# Sequence edits in a minibinder against a RelE/ParE family toxin

The target is a type II toxin-antitoxin system RelE/ParE family toxin from Actinomycetes.

Target sequence: MTAEPRWIPEAVKDLQNGYDWYNKRKPGLGRQLAVDLYKTVDQALQNPLMPRKYKHPKLPAEPWIRKIQLRRFDEYGLFYTVFNGTFWIVAVAHAKRKPGYWIDRLDHLG

Starting binder sequence: SPTLLDKWQAFERENPDLMREYEEAARRGDSEKAVRVGIEILKKFFRENGYEELAKEPDSKLAELIKKMARIAGPNALLGVALYLVP

All structures and changes in binding described here are computed predictions rather than measurements.

## 1. A73S

A73S, in binder helix 5, leaves predicted binding essentially unchanged. Alanine and serine both only graze target P5, W7 and Y38, so the added hydroxyl appears to find no steady partner. The starting design remains the incumbent, the best design so far and the parent of the next mutant.

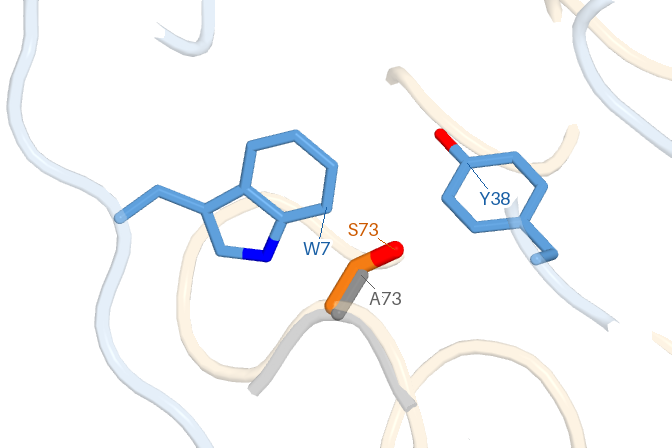
A73S beside target W7 and Y38, with the old side chain in gray, the new one in orange and target residues in blue. Throughout, dashed lines are the polar contacts of just the one model drawn; only those that persist from model to model count as bonds in the text.

## 2. L5I + G80R

With L5I + G80R, the modelled interaction gets much weaker, and the mutant cannot be placed reliably on the target. In the incumbent, L5 of helix 1 rests against target Q16, and G80 of helix 6 lightly touches target Y38. Arginine may not fit where glycine sits, although the altered branching at position 5 could also contribute. Neither edit is kept.

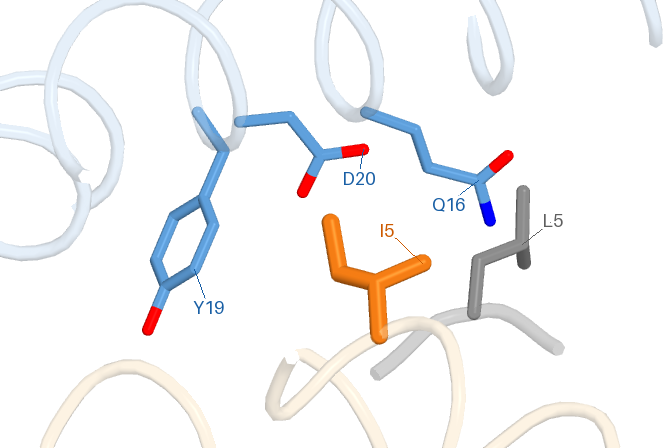
L5I with target Q16, Y19 and D20.

## 3. P75F + L83D + Y84H

P75F + L83D + Y84H is predicted to impair binding severely. Beforehand, binder loop residue P75 skims target E4 and P5, while L83 lies against target L15 and Y19, and Y84 against target V35. The mutant has no dependable pose and is discarded. Placing a carboxylate on the nonpolar patch under position 83 is one plausible cause.

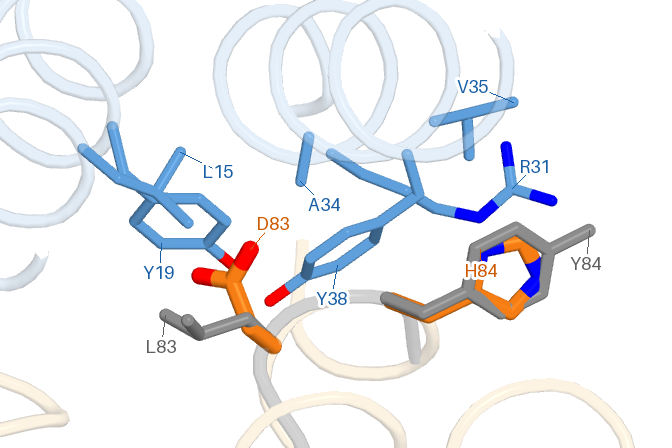
L83D + Y84H, overlaid on the incumbent's pose, with target L15, Y19, R31 and V35.

## 4. K68Y + I72M + A73S

The modelled interface improves with K68Y + I72M + A73S, all in helix 5. Binder K68 has no steady contact, whereas Y68 hydrogen-bonds to target D42. M72 retains the isoleucine's packing against target Y38, V41 and D42, reaches L45 and adds a backbone hydrogen bond to W7. Binder S73 now hydrogen-bonds to target Y38. Since A73S alone is neutral, the gain probably requires at least one of the other edits. This mutant becomes the incumbent.

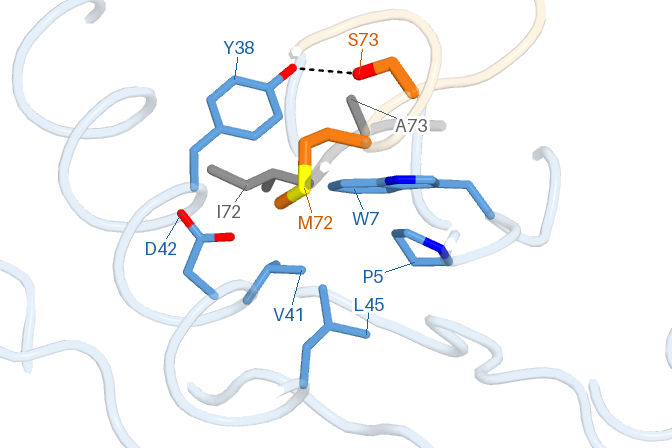
I72M + A73S with target W7, Y38, V41, D42 and L45.

## 5. M69V + L79D + G80A

Predicted binding is greatly reduced by M69V + L79D + G80A, and the incumbent stands. Binder M69 originally leans on target Y38 and L79 on target Q16, with G80 close to that same tyrosine. A shorter side chain, a new charge or an added methyl could each disturb this fit, but no reliable complex emerges to distinguish them.

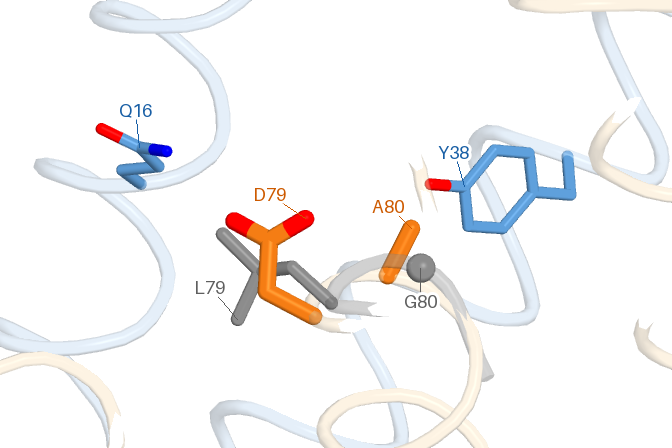
L79D + G80A, overlaid on the incumbent's pose, with target Q16 and Y38.

## 6. A70R + M72V

A70R + M72V makes the modelled interaction much stronger, and both helix 5 edits are carried forward. Binder V72 keeps the backbone hydrogen bond to target W7 and the packing against Y38 and D42, but gives up V41 and L45. Binder R70 brushes target E4 and P5, where alanine has no steady contact, and binder S73 loses its bond to target Y38. These contacts do not explain so large a gain. Attraction between arginine and glutamate, or a better fit of the compact valine, may contribute.

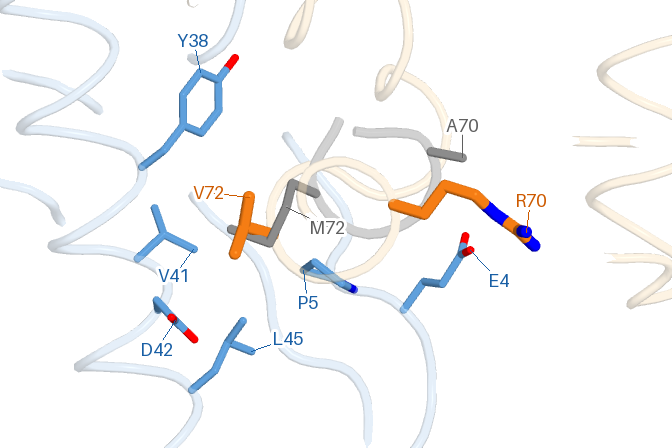
A70R + M72V with target E4, P5, Y38 and D42.

## 7. L83A + Y84F + L85S

The modelled interface deteriorates sharply with L83A + Y84F + L85S in helix 6, so the edits are dropped. Alanine loses the packing of binder L83 against target L15 and Y19. F84 still meets target V35 but lacks the backbone hydrogen bond to target R31, which position 85 only grazes before and after. Binder V72 gains contact with target L45. Lost nonpolar bulk at position 83 is a likely contributor.

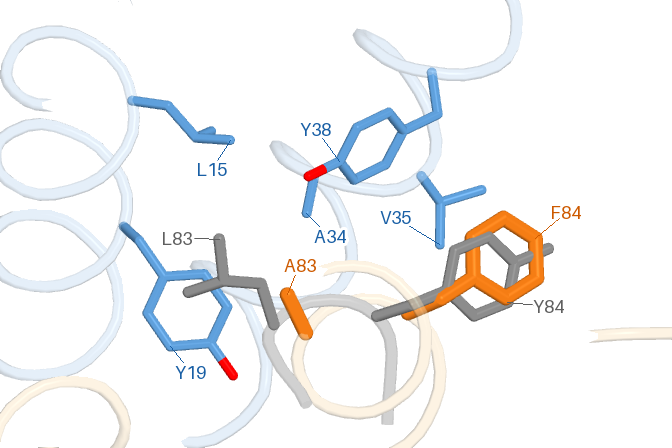
L83A + Y84F with target L15, Y19 and V35.

## 8. V72I + S73D

V72I + S73D reduces predicted binding. Binder I72 adds packing against target L45 but loses the backbone hydrogen bond to W7. Binder D73, unlike the loosely engaged serine, packs against and hydrogen-bonds with both target W7 and Y38. The cost of stripping water from a carboxylate between aromatic residues may outweigh these new contacts. The incumbent is retained.

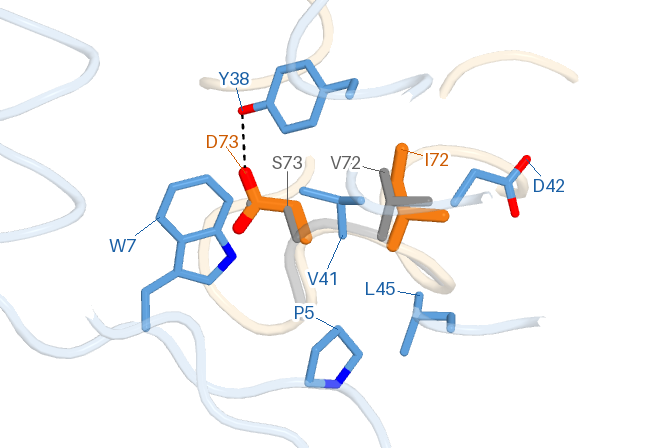
V72I + S73D with target W7, Y38, D42 and L45.

## 9. Y68F + G80N + Y84F

With Y68F + G80N + Y84F, the modelled interaction becomes far weaker, and the mutant is set aside without a trustworthy pose. In the incumbent, Y68 lies loosely by target Y38, K39 and D42, G80 borders target Y38, and Y84 engages target R31 and V35. Crowding at position 80 is plausible but cannot be separated from the removal of the tyrosine hydroxyls.

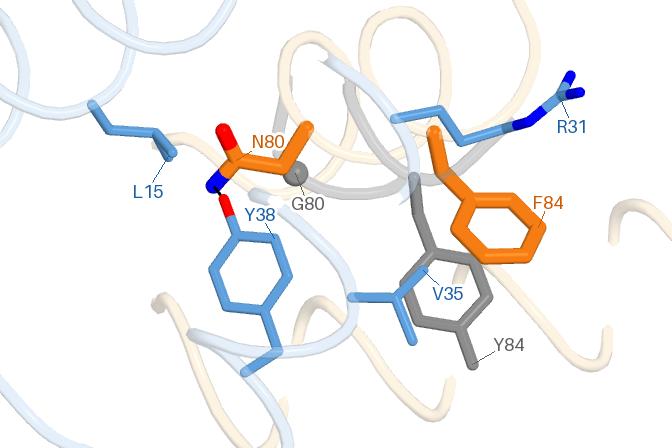
G80N + Y84F with target L15, R31, V35 and Y38.

## 10. P75D + G80Q + L83I

P75D + G80Q + L83I is predicted to impair binding greatly and is not adopted. Binder D75 adds a salt bridge to the existing contact with target R6, Q80 packs and hydrogen-bonds with target Y38, and Y84 gains packing against target R31. Binder I83 holds target Y19 but loses L15. That loss, or the strain of accommodating glutamine, may cost more than the polar contacts return.

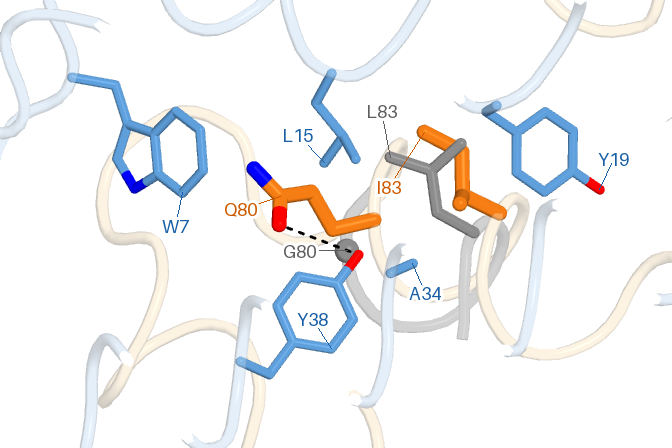
G80Q + L83I with target L15, Y19 and Y38.

## 11. L83F

Predicted binding is greatly improved by L83F alone, giving a new incumbent. Phenylalanine preserves the leucine's contacts with target L15 and Y19 and extends to Q16. The binder's N-terminus also engages further: T3 packs against target Q16, L4 forms a backbone hydrogen bond to it, and L5 reaches target V12. The broad ring probably fills this patch more completely and may help seat helix 1.

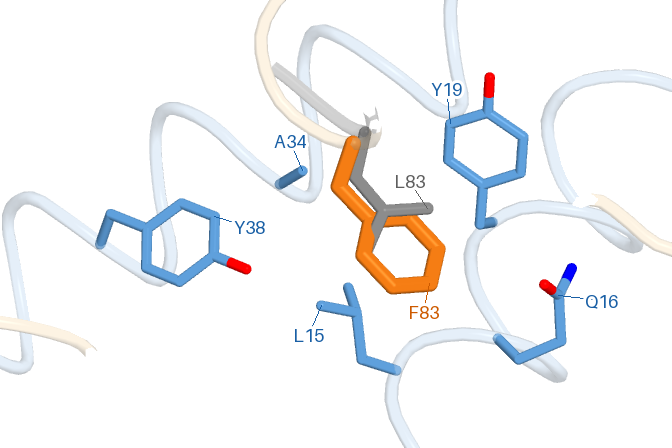
L83F with target L15, Q16 and Y19.

## 12. Y68R + N76F + L79M

Y68R + N76F + L79M weakens the modelled interaction substantially. All three binder positions make only glancing contacts in the incumbent: Y68 near target Y38, K39 and D42, loop residue N76 near target W7 and V12, and L79 near V12. Light contact need not mean spare room for a different side chain, but without a credible pose the cause is unresolved. No edit is kept.

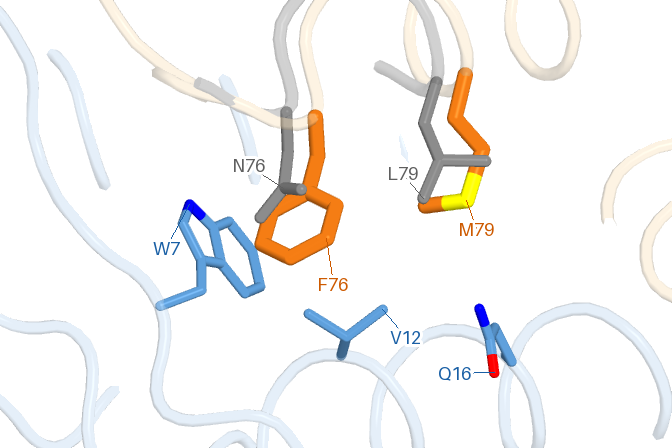
N76F + L79M with target W7, V12 and Q16.

## 13. V72A

The modelled interface deteriorates with V72A. Alanine loses the valine's packing against target Y38 and D42 and its backbone hydrogen bond to W7. New hydrogen bonds from binder Y68 to the target Y38 backbone and from binder S73 to target W7 do not compensate. A methyl group appears too small for this site, and valine stays.

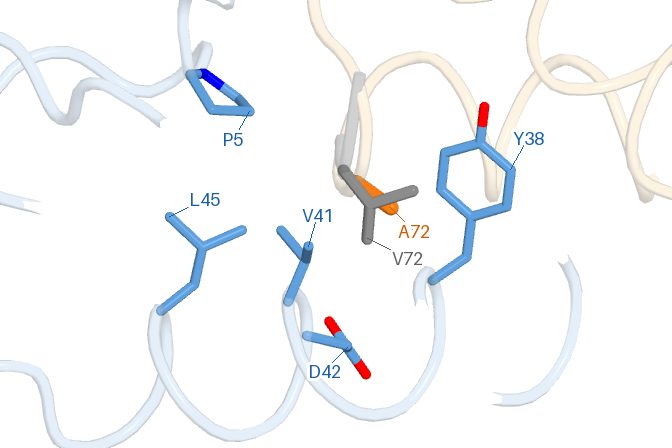
V72A with target Y38, V41, D42 and L45.

## 14. V72Y + V86F

Predicted binding is sharply reduced with V72Y + V86F. Binder Y72 retains target D42 but loses the Y38 packing and the W7 backbone bond. In the binder's C-terminal loop, F86 keeps its backbone bond to target Y19 and adds packing there. Binder F83 also gains a backbone bond to that tyrosine, while binder L4 loses its packing against it. Either new ring could be too bulky, and the incumbent remains.

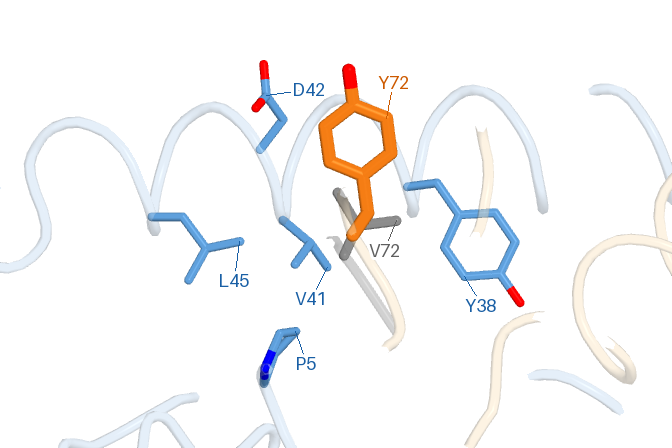
V72Y with target Y38, V41, D42 and L45.

## 15. P75F + P87S

P75F + P87S is predicted to impair binding, so both loop prolines stay. Binder F75 gives up packing against target R6 and merely skims E4 and P5, while S87 loses the backbone hydrogen bond to target Y19. The backbone bond to target W7 shifts from binder V72 to S73. Proline's rigidity may help position these loops.

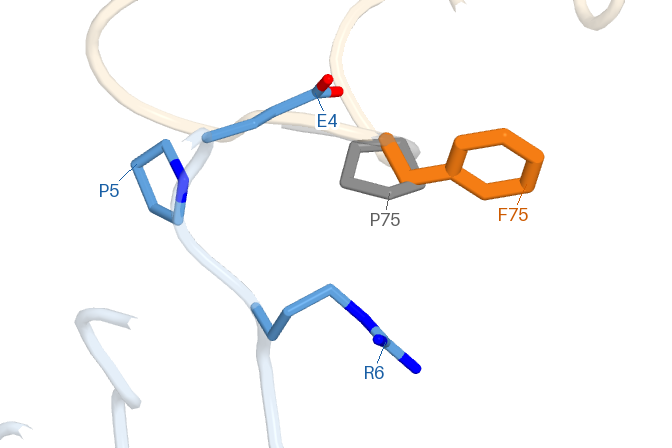
P75F with target E4, P5 and R6.

## 16. R70E + F83L

The modelled interaction gets much weaker with R70E + F83L, and neither edit is retained. Binder L83 packs only against target Y19, and the N-terminal contacts gained in mutant 11 disappear. Reversing that edit probably explains much of the loss. Binder E70, like arginine, only brushes target E4 and P5, though charge repulsion may add a penalty.

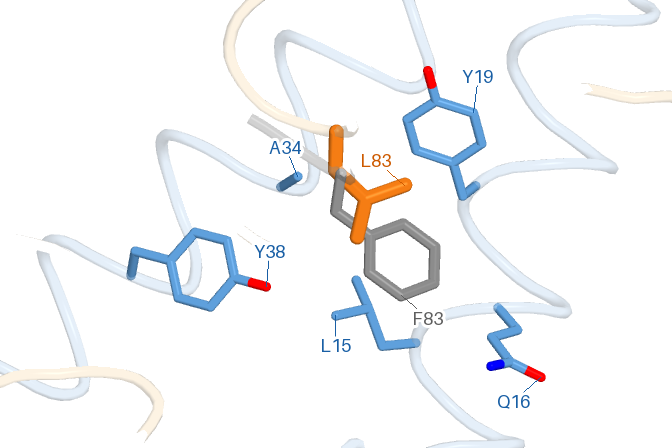
F83L with target L15, Q16 and Y19.

## Final design and target preferences

The best design is mutant 11, which carries K68Y + A70R + I72V + A73S + L83F relative to the start. Its predicted binding is greatly improved, and its interface is modelled with confidence.

Final binder sequence: SPTLLDKWQAFERENPDLMREYEEAARRGDSEKAVRVGIEILKKFFRENGYEELAKEPDSKLAELIKYMRRVSGPNALLGVAFYLVP

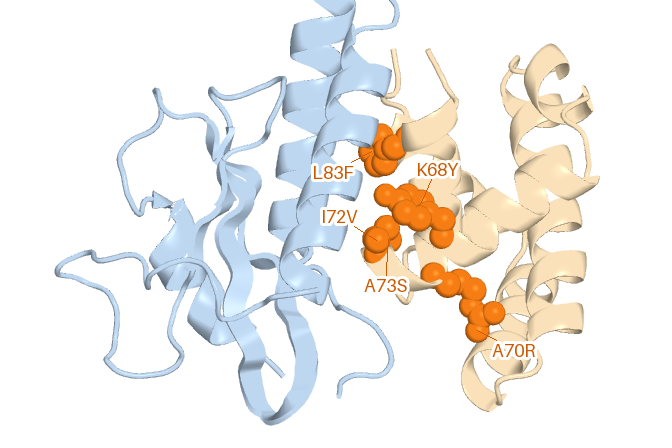
The final complex, with the target in pale blue, the binder in pale orange and side chains that differ from the start as orange spheres.

The predictions favor closely fitted nonpolar side chains on two target patches. At target L15, Q16 and Y19, they favor phenylalanine at binder position 83, supported by binder T3, L4 and L5 and by backbone hydrogen bonds from V86 and P87. At target W7, Y38 and D42, they favor a compact branched residue at position 72: valine outperforms alanine directly, whereas its advantage over larger residues is seen only alongside other edits. Binder M69 against target Y38, P75 against target R6, Y84 against target V35 and a salt bridge from R71 to target D42 complete the interface. Arginine at position 70 accompanies a large predicted gain but is never tested alone.

The predictions disfavor small or charged residues at position 83 and replacement of binder G80 or P75, although this evidence comes from combined edits. They also argue against trading fitted packing for extra hydrogen bonds or salt bridges, since several mutants gain such contacts while their predicted binding falls.